Client: My target is the E. coli potassium-efflux ancillary protein KefG: MMSQPAKVLLLYAHPESQDSVANRVLLKPATQLSNVTVHDLYAHYPDFFIDIPREQALLREHEVIVFQHPLYTYSCPALLKEWLDRVLSRGFASGPGGNQLAGKYWRSVITTGEPESAYRYDALNRYPMSDVLRPFELAAGMCRMHWLSPIIIYWARRQSAQELASHARAYGDWLANPLSPGGR

My starting nanobody is: DVQLVESGGGLVQPGGSLRLSCAASGFTFSTGLMGWFRQAPGKEREFIGAIFWSLDLTYYADSEQGRFTISRDNSKNTLYLQMNSLRPEDTAVYYCAKGTRNTLATFKKGSDLYWGQGTLVTVSS

A model of the two together, with the target as the first chain:
């Protein structure tokens, strides 16, 4: 009987969290949901000394893993990369016996400093956002996770309060029941 | 060992103000929820509000009418409750609580929290 929404682990990685209005607005509804565990990586590991067994235990307890971060250098903040390299280890996430994440869901939630139009073959960044995020899609595949379409907040600092509130409402609605037929 | 020590309680007249403090020690407070509950004589403990510490995001009980404000001071590992326009029905023992892995819902229920010993607030003319 599927009477409870899927449990969500929201990994938030922002080295300067106080400077990100968009990410904080998105996090407000997330912290209100009973099925969502918000895990602020930079707050928890400011020294980059990651407790790998603890992080792996958190992953095992949740069905949907959300990676919320700014797009830094066409990728993610350094601590999230460290987390990915250390926590998604052979024998846990991949390799022999490494099936602990198989069948779980991966969704990236990314803020950018540039408009969507900057991510085209004939634009500044020369590639669409889907190409930029390919390494994360490959990581999800390595873990045998289902890759959900990323949520991208383009040009986050130029979003109006009304636009950010709309994004936050949609994000919260999805987080509340992320595996419903309309939410995949 | 996690320790939470409330202070700032006392006797105050209706319409007055009071600021409660909760000094915390024993582990980092950069993660999770911290907040306030109260228990009036003969009543069950009730949730007042909470803050997600690292994000500085605050939440208040649905019954809250905007008279109370939660804040924190990272440098002192201290949580505050500013109470304004106090009424006799606010008379209660006020408790500070800390959770590390709680959602807001489980925090409101008081599940797996660290608790202070409480500070008495009496609102009487």
């Amino acid at each position: 009987m599927m009477s409870q929404p899927a449990k969500v682990l929201l990994l938030y990685a922002h080295p300067e969290s106080q400077d990100s209005v968009a990410n904080r607005v998105l996090l407000k509804p997330a912290t209100q949901l009973s099925n969502v565990t918000v895990h602020d990586l930079y707050a928890h590991y400011p020294d980059f000394f990651i407790d790998i067994p603890r992080e792996q235990a958190l992953l095992r307890e949740h069905e949907v893993i959300v990676f919320q971060h700014p797009l830094y250098t066409y990728s993610c903040p350094a601590l999230l990369k460290e987390w990915l390299d250390r926590v998604l280890s052979r024998g846990f996430a991949s390799g022999p016996g490494g099936n602990q994440l198989a069948g779980k869901y991966w969704r990236s939630v990314i803020t950018t400093g540039e408009p969507e139009s900057a991510y085209r073959y004939d634009a500044l960044n020369r590639y669409p956002m889907s190409d930029v995020l390919r390494p994360f899609e490959l990581a999800a595949g390595m873990c045998r996770m289902h890759w959900l379409s990323p949520i991208i907040i383009y040009w986050a600092r130029r979003q109006s309060a009304q636009e950010l509130a709309s994004h936050a409402r949609a994000y919260g609605d999805w987080l509340a029941n992320p595996l419903s037929p309309g939410g995949r | 060992d996690v320790q939470l020590v409330e202070s700032g309680g006392g006797l105050v007249q209706p319409g007055g103000s009071l600021r409660l403090s909760c000094a915390a020690s024993g582990f980092t407070f950069s993660t999770g929820l911290m907040g306030w509950f109260r228990q009036a004589p003969g009543k069950e403990r009730e949730f007042i509000g909470a803050i997600f510490w690292s994000l500085d995001l605050t939440y208040y009980a649905d019954s809250e009418q905007g008279r109370f404000t939660i804040s924190r001071d990272n440098s002192k590992n201290t949580l505050y409750l500013q109470m304004n326009s106090l009424r006799p029905e606010d008379t209660a023992v006020y408790y500070c609580a800390k959770g590390t892995r709680n959602t807001l819902a489980t925090f409101k229920k008081g599940s797996d929290l660290y608790w202070g010993q409480g500070t008495l607030v009496t609102v009487s003319s």

How does it sit?

Consultant: The structures and outcomes here are computed rather than measured, so real binding may differ. Numbering runs sequentially along each chain.

CDR2 supplies most of the interface. Its Phe52, Leu55 and Leu57 cover the target's Tyr12, Leu27, Lys28, Thr31 and Val38. Its Ser54 and Tyr59 hydrogen-bond to target Asp40 and Thr31 respectively, while its backbone bonds to target Arg24 and Lys28. CDR1 rests on target Ala43 and His44. CDR3 meets target Gln32 and Ser34, and its Arg101 forms a salt bridge with target Glu61.

Client: Does S30R with L104V improve binding?

Consultant: Yes, an improvement is predicted, and this candidate becomes the baseline. Binder position 30 gives up its hydrogen bond to target Ala43. Val104 keeps leucine's contact with target Gln32 and adds packing and a backbone-to-backbone hydrogen bond with target Thr31. The binder also gains bonds to target Gln18 and Arg24. The shorter side chain may let CDR3 settle closer, but this pair alone cannot assign credit.

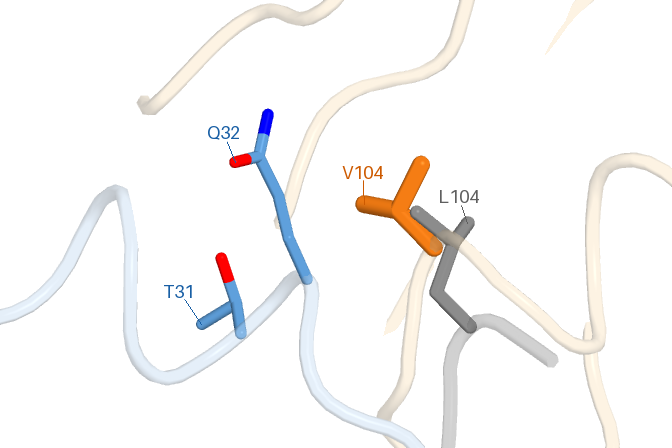
L104V beside target Thr31 and Gln32, with the old side chain gray, the new one orange and target residues blue. In every panel, a dashed line is a polar contact in that particular model; the discussion ignores those that don't recur across predictions.

Client: Does G99S retain, exceed or fall short of the baseline's binding?

Consultant: It is predicted to fall short. Neither residue has a steady target contact from this CDR3 position, yet binder Asp56 loses its backbone bond to target Arg24, and binder Thr103 leaves target Leu33. Glycine may permit a loop shape that serine disfavors.

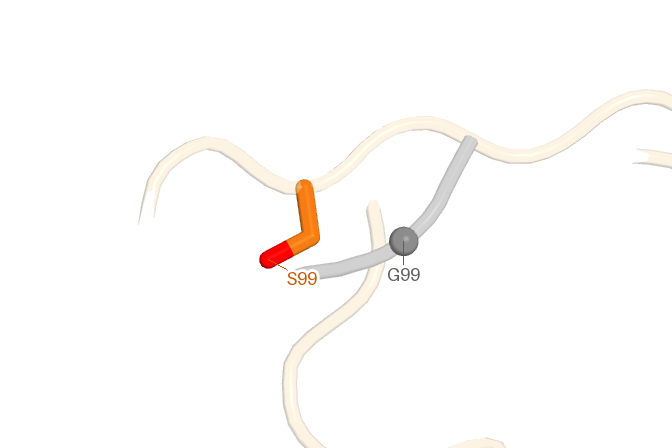
G99S, with no target residue near enough to draw.

Client: Suppose I introduce F29V. What happens?

Consultant: Predicted binding increases, and the swap joins the baseline. This CDR1 position makes no lasting target contact either way, but binder Asn102 now lies against target Val38. The effect is presumably indirect, perhaps through how the loops pack.

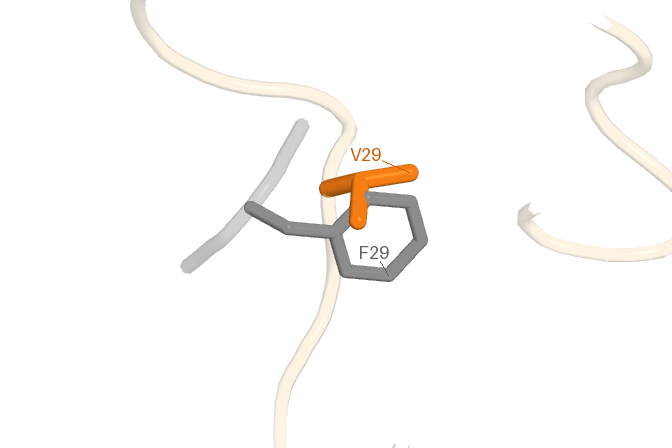
F29V, with no target residue in drawing range.

Client: If the baseline acquires F52Y, which way would binding move?

Consultant: Downward, by the prediction. The ring still covers target Thr31 and Val38, and its new hydroxyl bonds to Val38's backbone. However, binder Asn102 loses its bond to that backbone, bonds to target Gln18 and Lys28 go, and binder Arg101 nears the like-charged target Arg54. The added hydrogen bond seems to cost more than it brings.

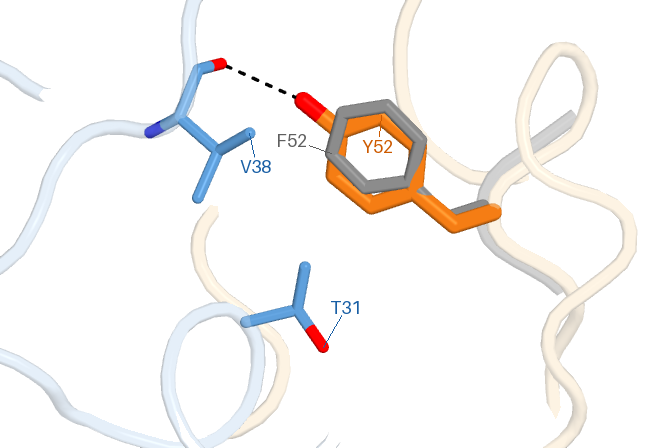
F52Y with target Thr31 and Val38.

Client: How would you rate R30L with D56K?

Consultant: Harmful to predicted binding. Leu30 loses arginine's faint touch on target Ala43. In CDR2, Asp56 brushes target Gln18 and Arg24, while Lys56 brushes only Arg24. The salt bridge to target Glu61 forms, but packing on target His44 and bonds to the target's Lys28 and Val38 backbones disappear. Lysine near arginine may be unfavorable, though either swap could be responsible.

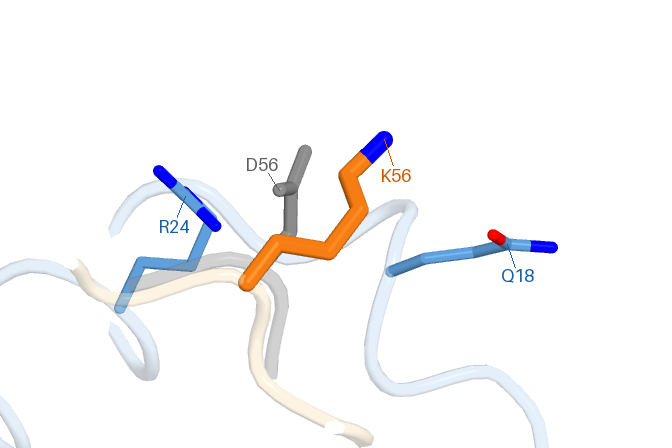
D56K with target Gln18 and Arg24.

Client: Is the binder swap T31R an improvement?

Consultant: No, a regression is predicted. The CDR1 threonine rests against target Ala43 and His44. Arginine hydrogen-bonds to His44 but leaves Ala43 and brings positive charge close to target Arg54. Binder Ser54 also loses its backbone bond to target Gln18. Repulsion plausibly outweighs the new bond.

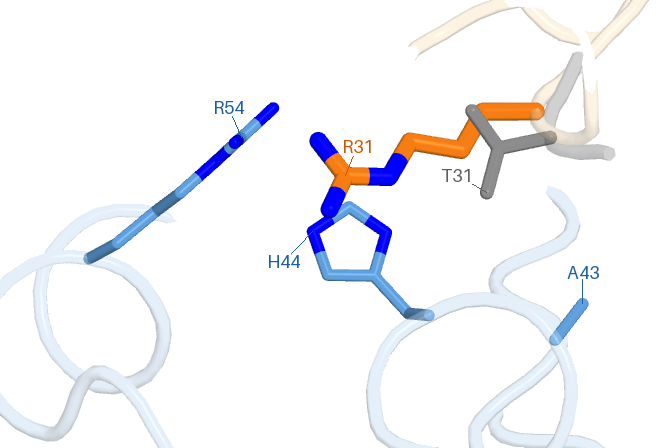
T31R with target Ala43, His44 and Arg54.

Client: Does Y59R match, beat or trail the baseline?

Consultant: It trails far behind in predicted binding. Tyr59 lies along target Lys28 and Gln32 and hydrogen-bonds to target Thr31 and the Lys28 backbone. Arginine keeps only the Gln32 contact, and binder Phe52, Thr58 and Thr103 lose contacts too. The ring and hydroxyl probably brace the binder against this helix in a way that a flexible, charged chain cannot.

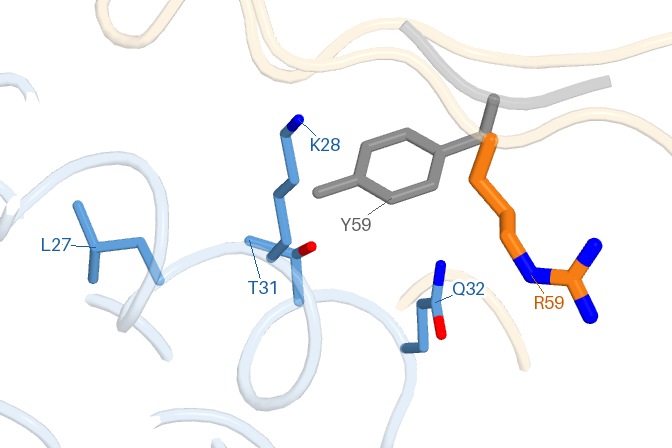
Y59R with target Leu27, Lys28, Thr31 and Gln32.

Client: What happens if I introduce R30K?

Consultant: Predicted binding stays put, and the baseline keeps Arg30. Arginine grazes target Ala43, while lysine grazes Ala43 and His44. Binder Arg101 gains contact with target Leu58, but bonds to target Gln18 and Val38 are lost. Exchanging positive residues at the interface's edge seems to matter little overall.

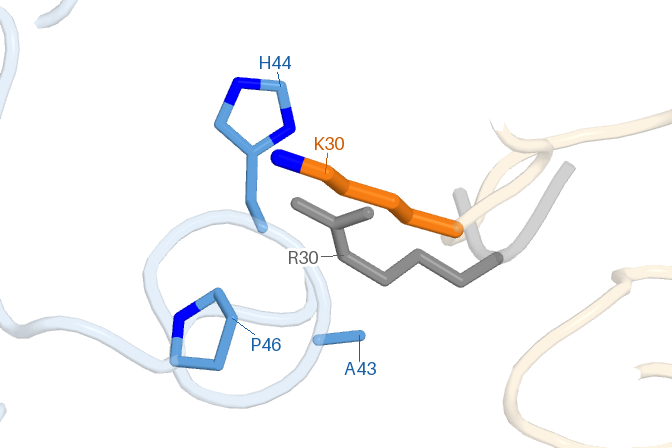
R30K with target Ala43, His44 and Pro46.

Client: Where would binding move with A105L?

Consultant: Downward is the expectation. This CDR3 alanine sits against target Ser34, whereas leucine meets target Gln32 instead. Binder Ser54 and Tyr59 lose bonds to target Gln18 and Lys28 respectively, suggesting that the extra bulk nudges the binder out of position.

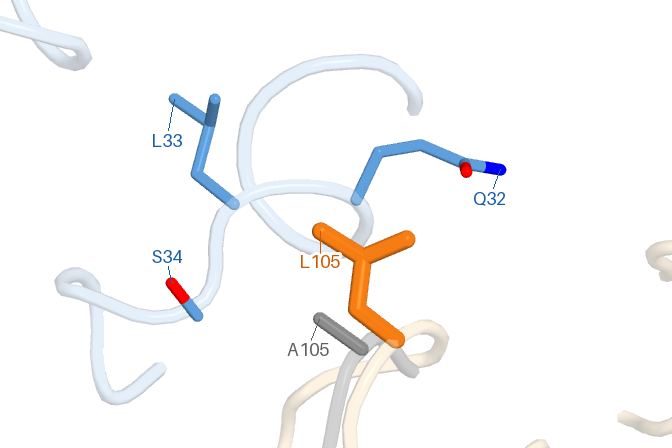
A105L with target Gln32, Leu33 and Ser34.

Client: Rate S54F as a modification.

Consultant: Very harmful, the prediction says. Ser54 bonds to target Asp40 through its side chain and to target Gln18 through its backbone. With phenylalanine, the binder cannot be placed reliably, so its contacts are unknown. A large ring lacking a hydroxyl probably suits this polar spot poorly.

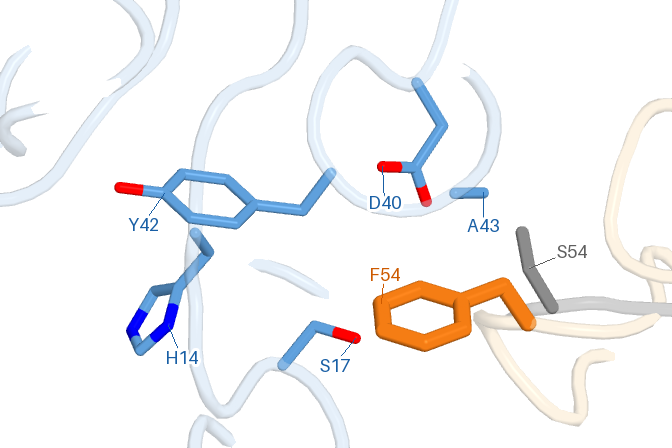
S54F with target His14, Ser17, Asp40, Tyr42 and Ala43.

Client: Does L55I improve binding?

Consultant: No, a large regression is predicted. Isoleucine still contacts target Tyr12 and Leu27, but this position's backbone bond to target Arg24 disappears, as does binder Asn102's packing against target Val38. Branching next to the backbone may distort CDR2, although these modest contact changes don't fully explain so large a drop.

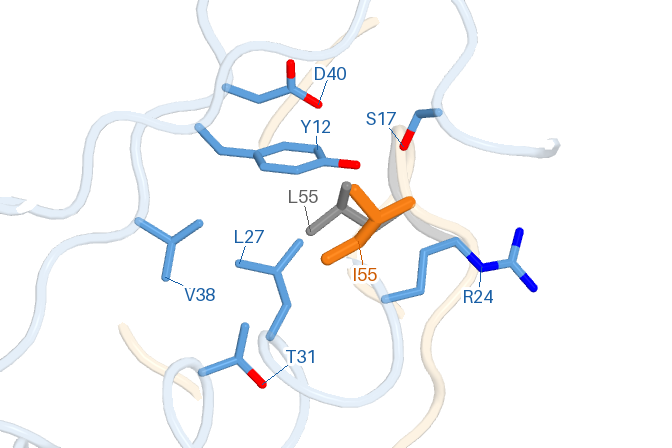
L55I amid target residues including Tyr12, Arg24, Leu27 and Val38.

Client: Does S54Y retain, exceed or fall short of the baseline's binding?

Consultant: It is predicted to fall far short. This candidate has no trustworthy bound arrangement to compare with serine's bonds to target Asp40 and Gln18. Tyrosine has a hydroxyl, but holds it much farther out. Both aromatic swaps fare badly, which points to limited room here.

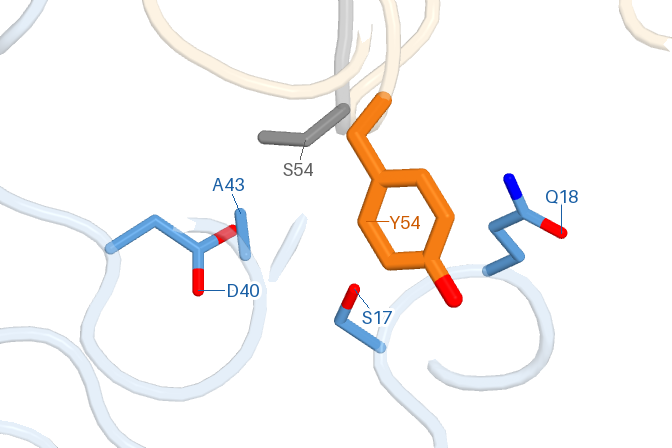
S54Y with target Ser17, Gln18, Asp40 and Ala43.

Client: Say I introduce L57P. What happens to binding?

Consultant: It is expected to decrease sharply. Leu57 nestles against target Leu27 and Lys28, and with proline no dependable placement emerges. Proline shortens the hydrophobic reach and restricts the backbone, probably disturbing a stretch whose neighboring residues bond to the target helix.

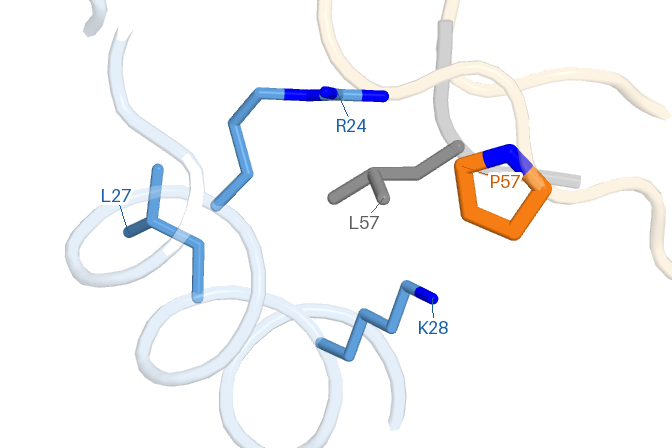
L57P with target Arg24, Leu27 and Lys28.

Client: If the baseline acquires T28N, which direction does binding take?

Consultant: Upward, by the prediction, and this becomes the baseline. Thr28 in CDR1 has no stable target contact, whereas asparagine hydrogen-bonds to the backbone of target Ala43. Binder Leu57 also gains contact with target Arg24, though binder Ser54 and Tyr59 lose their bonds to target Gln18 and Lys28. The amide likely reaches a partner that threonine cannot.

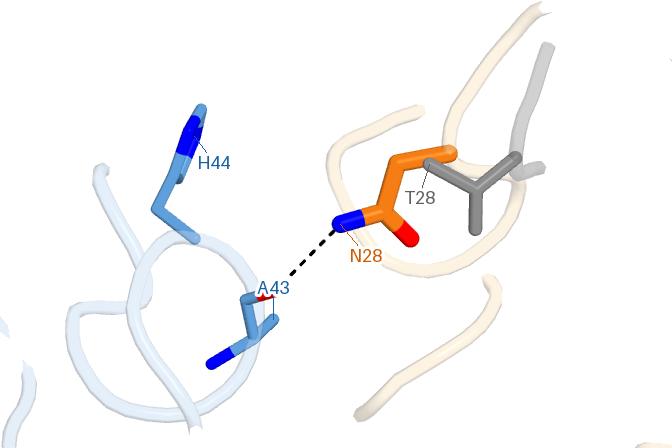
T28N with target Ala43 and His44.

Client: How does N28D rate?

Consultant: Harmful to modelled binding. Aspartate only skims target Ala43, losing the hydrogen bond, and binder Asp56 and Leu57 lose their contacts with target Arg24. Aspartate is about asparagine's size but cannot donate to a backbone carbonyl, so the donor group is probably what matters.

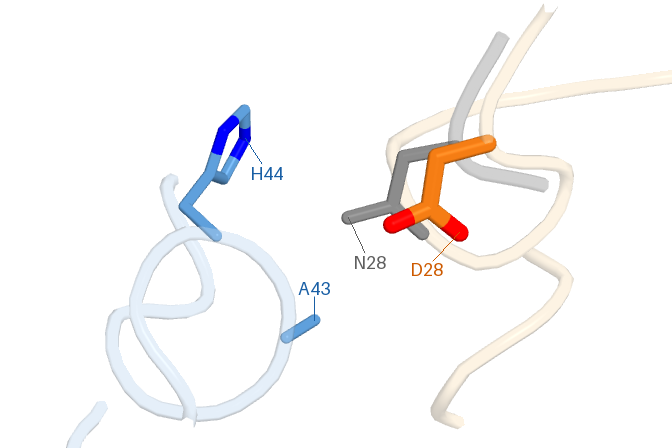
N28D with target Ala43 and His44.

Client: Is R30S an improvement?

Consultant: No, predicted binding is neither better nor worse, so Arg30 stays. Both residues make only glancing contact with target Ala43. Binder Ser54 gains a backbone bond to target Ser17, and binder Tyr59 regains its bond to target Lys28, without net benefit. This reversal suggests that L104V drove the earlier paired gain, although the background has since changed.

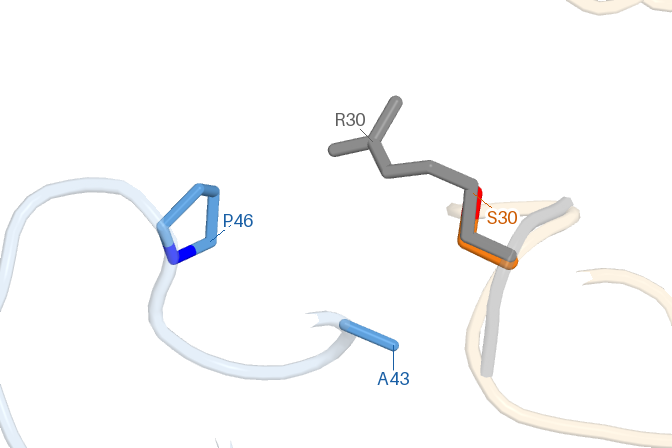
R30S with target Ala43 and Pro46.

Client: Which design comes out best overall?

Consultant: The one carrying T28N, F29V, S30R and L104V. Its predicted binding is far better than the starting design's, and its interface is modelled with confidence. Its sequence is: DVQLVESGGGLVQPGGSLRLSCAASGFNVRTGLMGWFRQAPGKEREFIGAIFWSLDLTYYADSEQGRFTISRDNSKNTLYLQMNSLRPEDTAVYYCAKGTRNTVATFKKGSDLYWGQGTLVTVSS

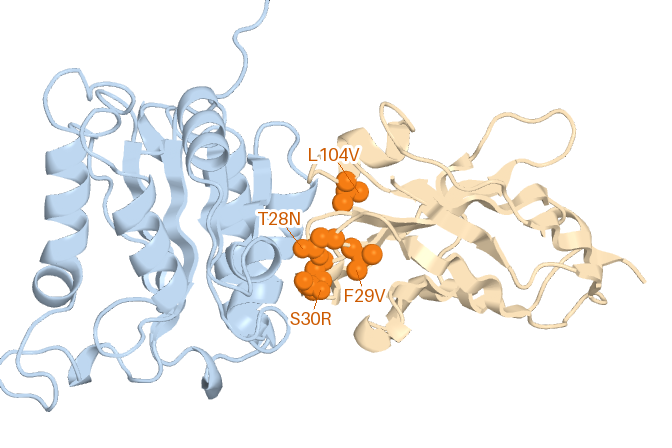
The whole final complex, with the target pale blue, the binder pale orange and side chains that differ from the start as orange spheres.

Client: What does this target want from a binder?

Consultant: The predictions favor a closely fitted CDR2 against the target helix bearing Arg24, Leu27, Lys28 and Thr31 and the neighboring strands. On the binder, that means phenylalanine at 52, a small hydrogen-bonding serine at 54 facing target Asp40, leucines at 55 and 57, and tyrosine at 59 for both packing and hydrogen bonding.

Around that core, they favor a donor such as asparagine at binder position 28, valine over phenylalanine at 29, glycine at 99, and compact residues at 31, 105 and probably 104. Position 30 accepts arginine, lysine or serine about equally.

They disfavor aromatic bulk at 54, isoleucine at 55, proline at 57, and arginine at 31 or 59. Even conservative swaps such as F52Y and N28D lower predicted binding, so judge each side chain by the surrounding contacts it preserves as well as those it makes.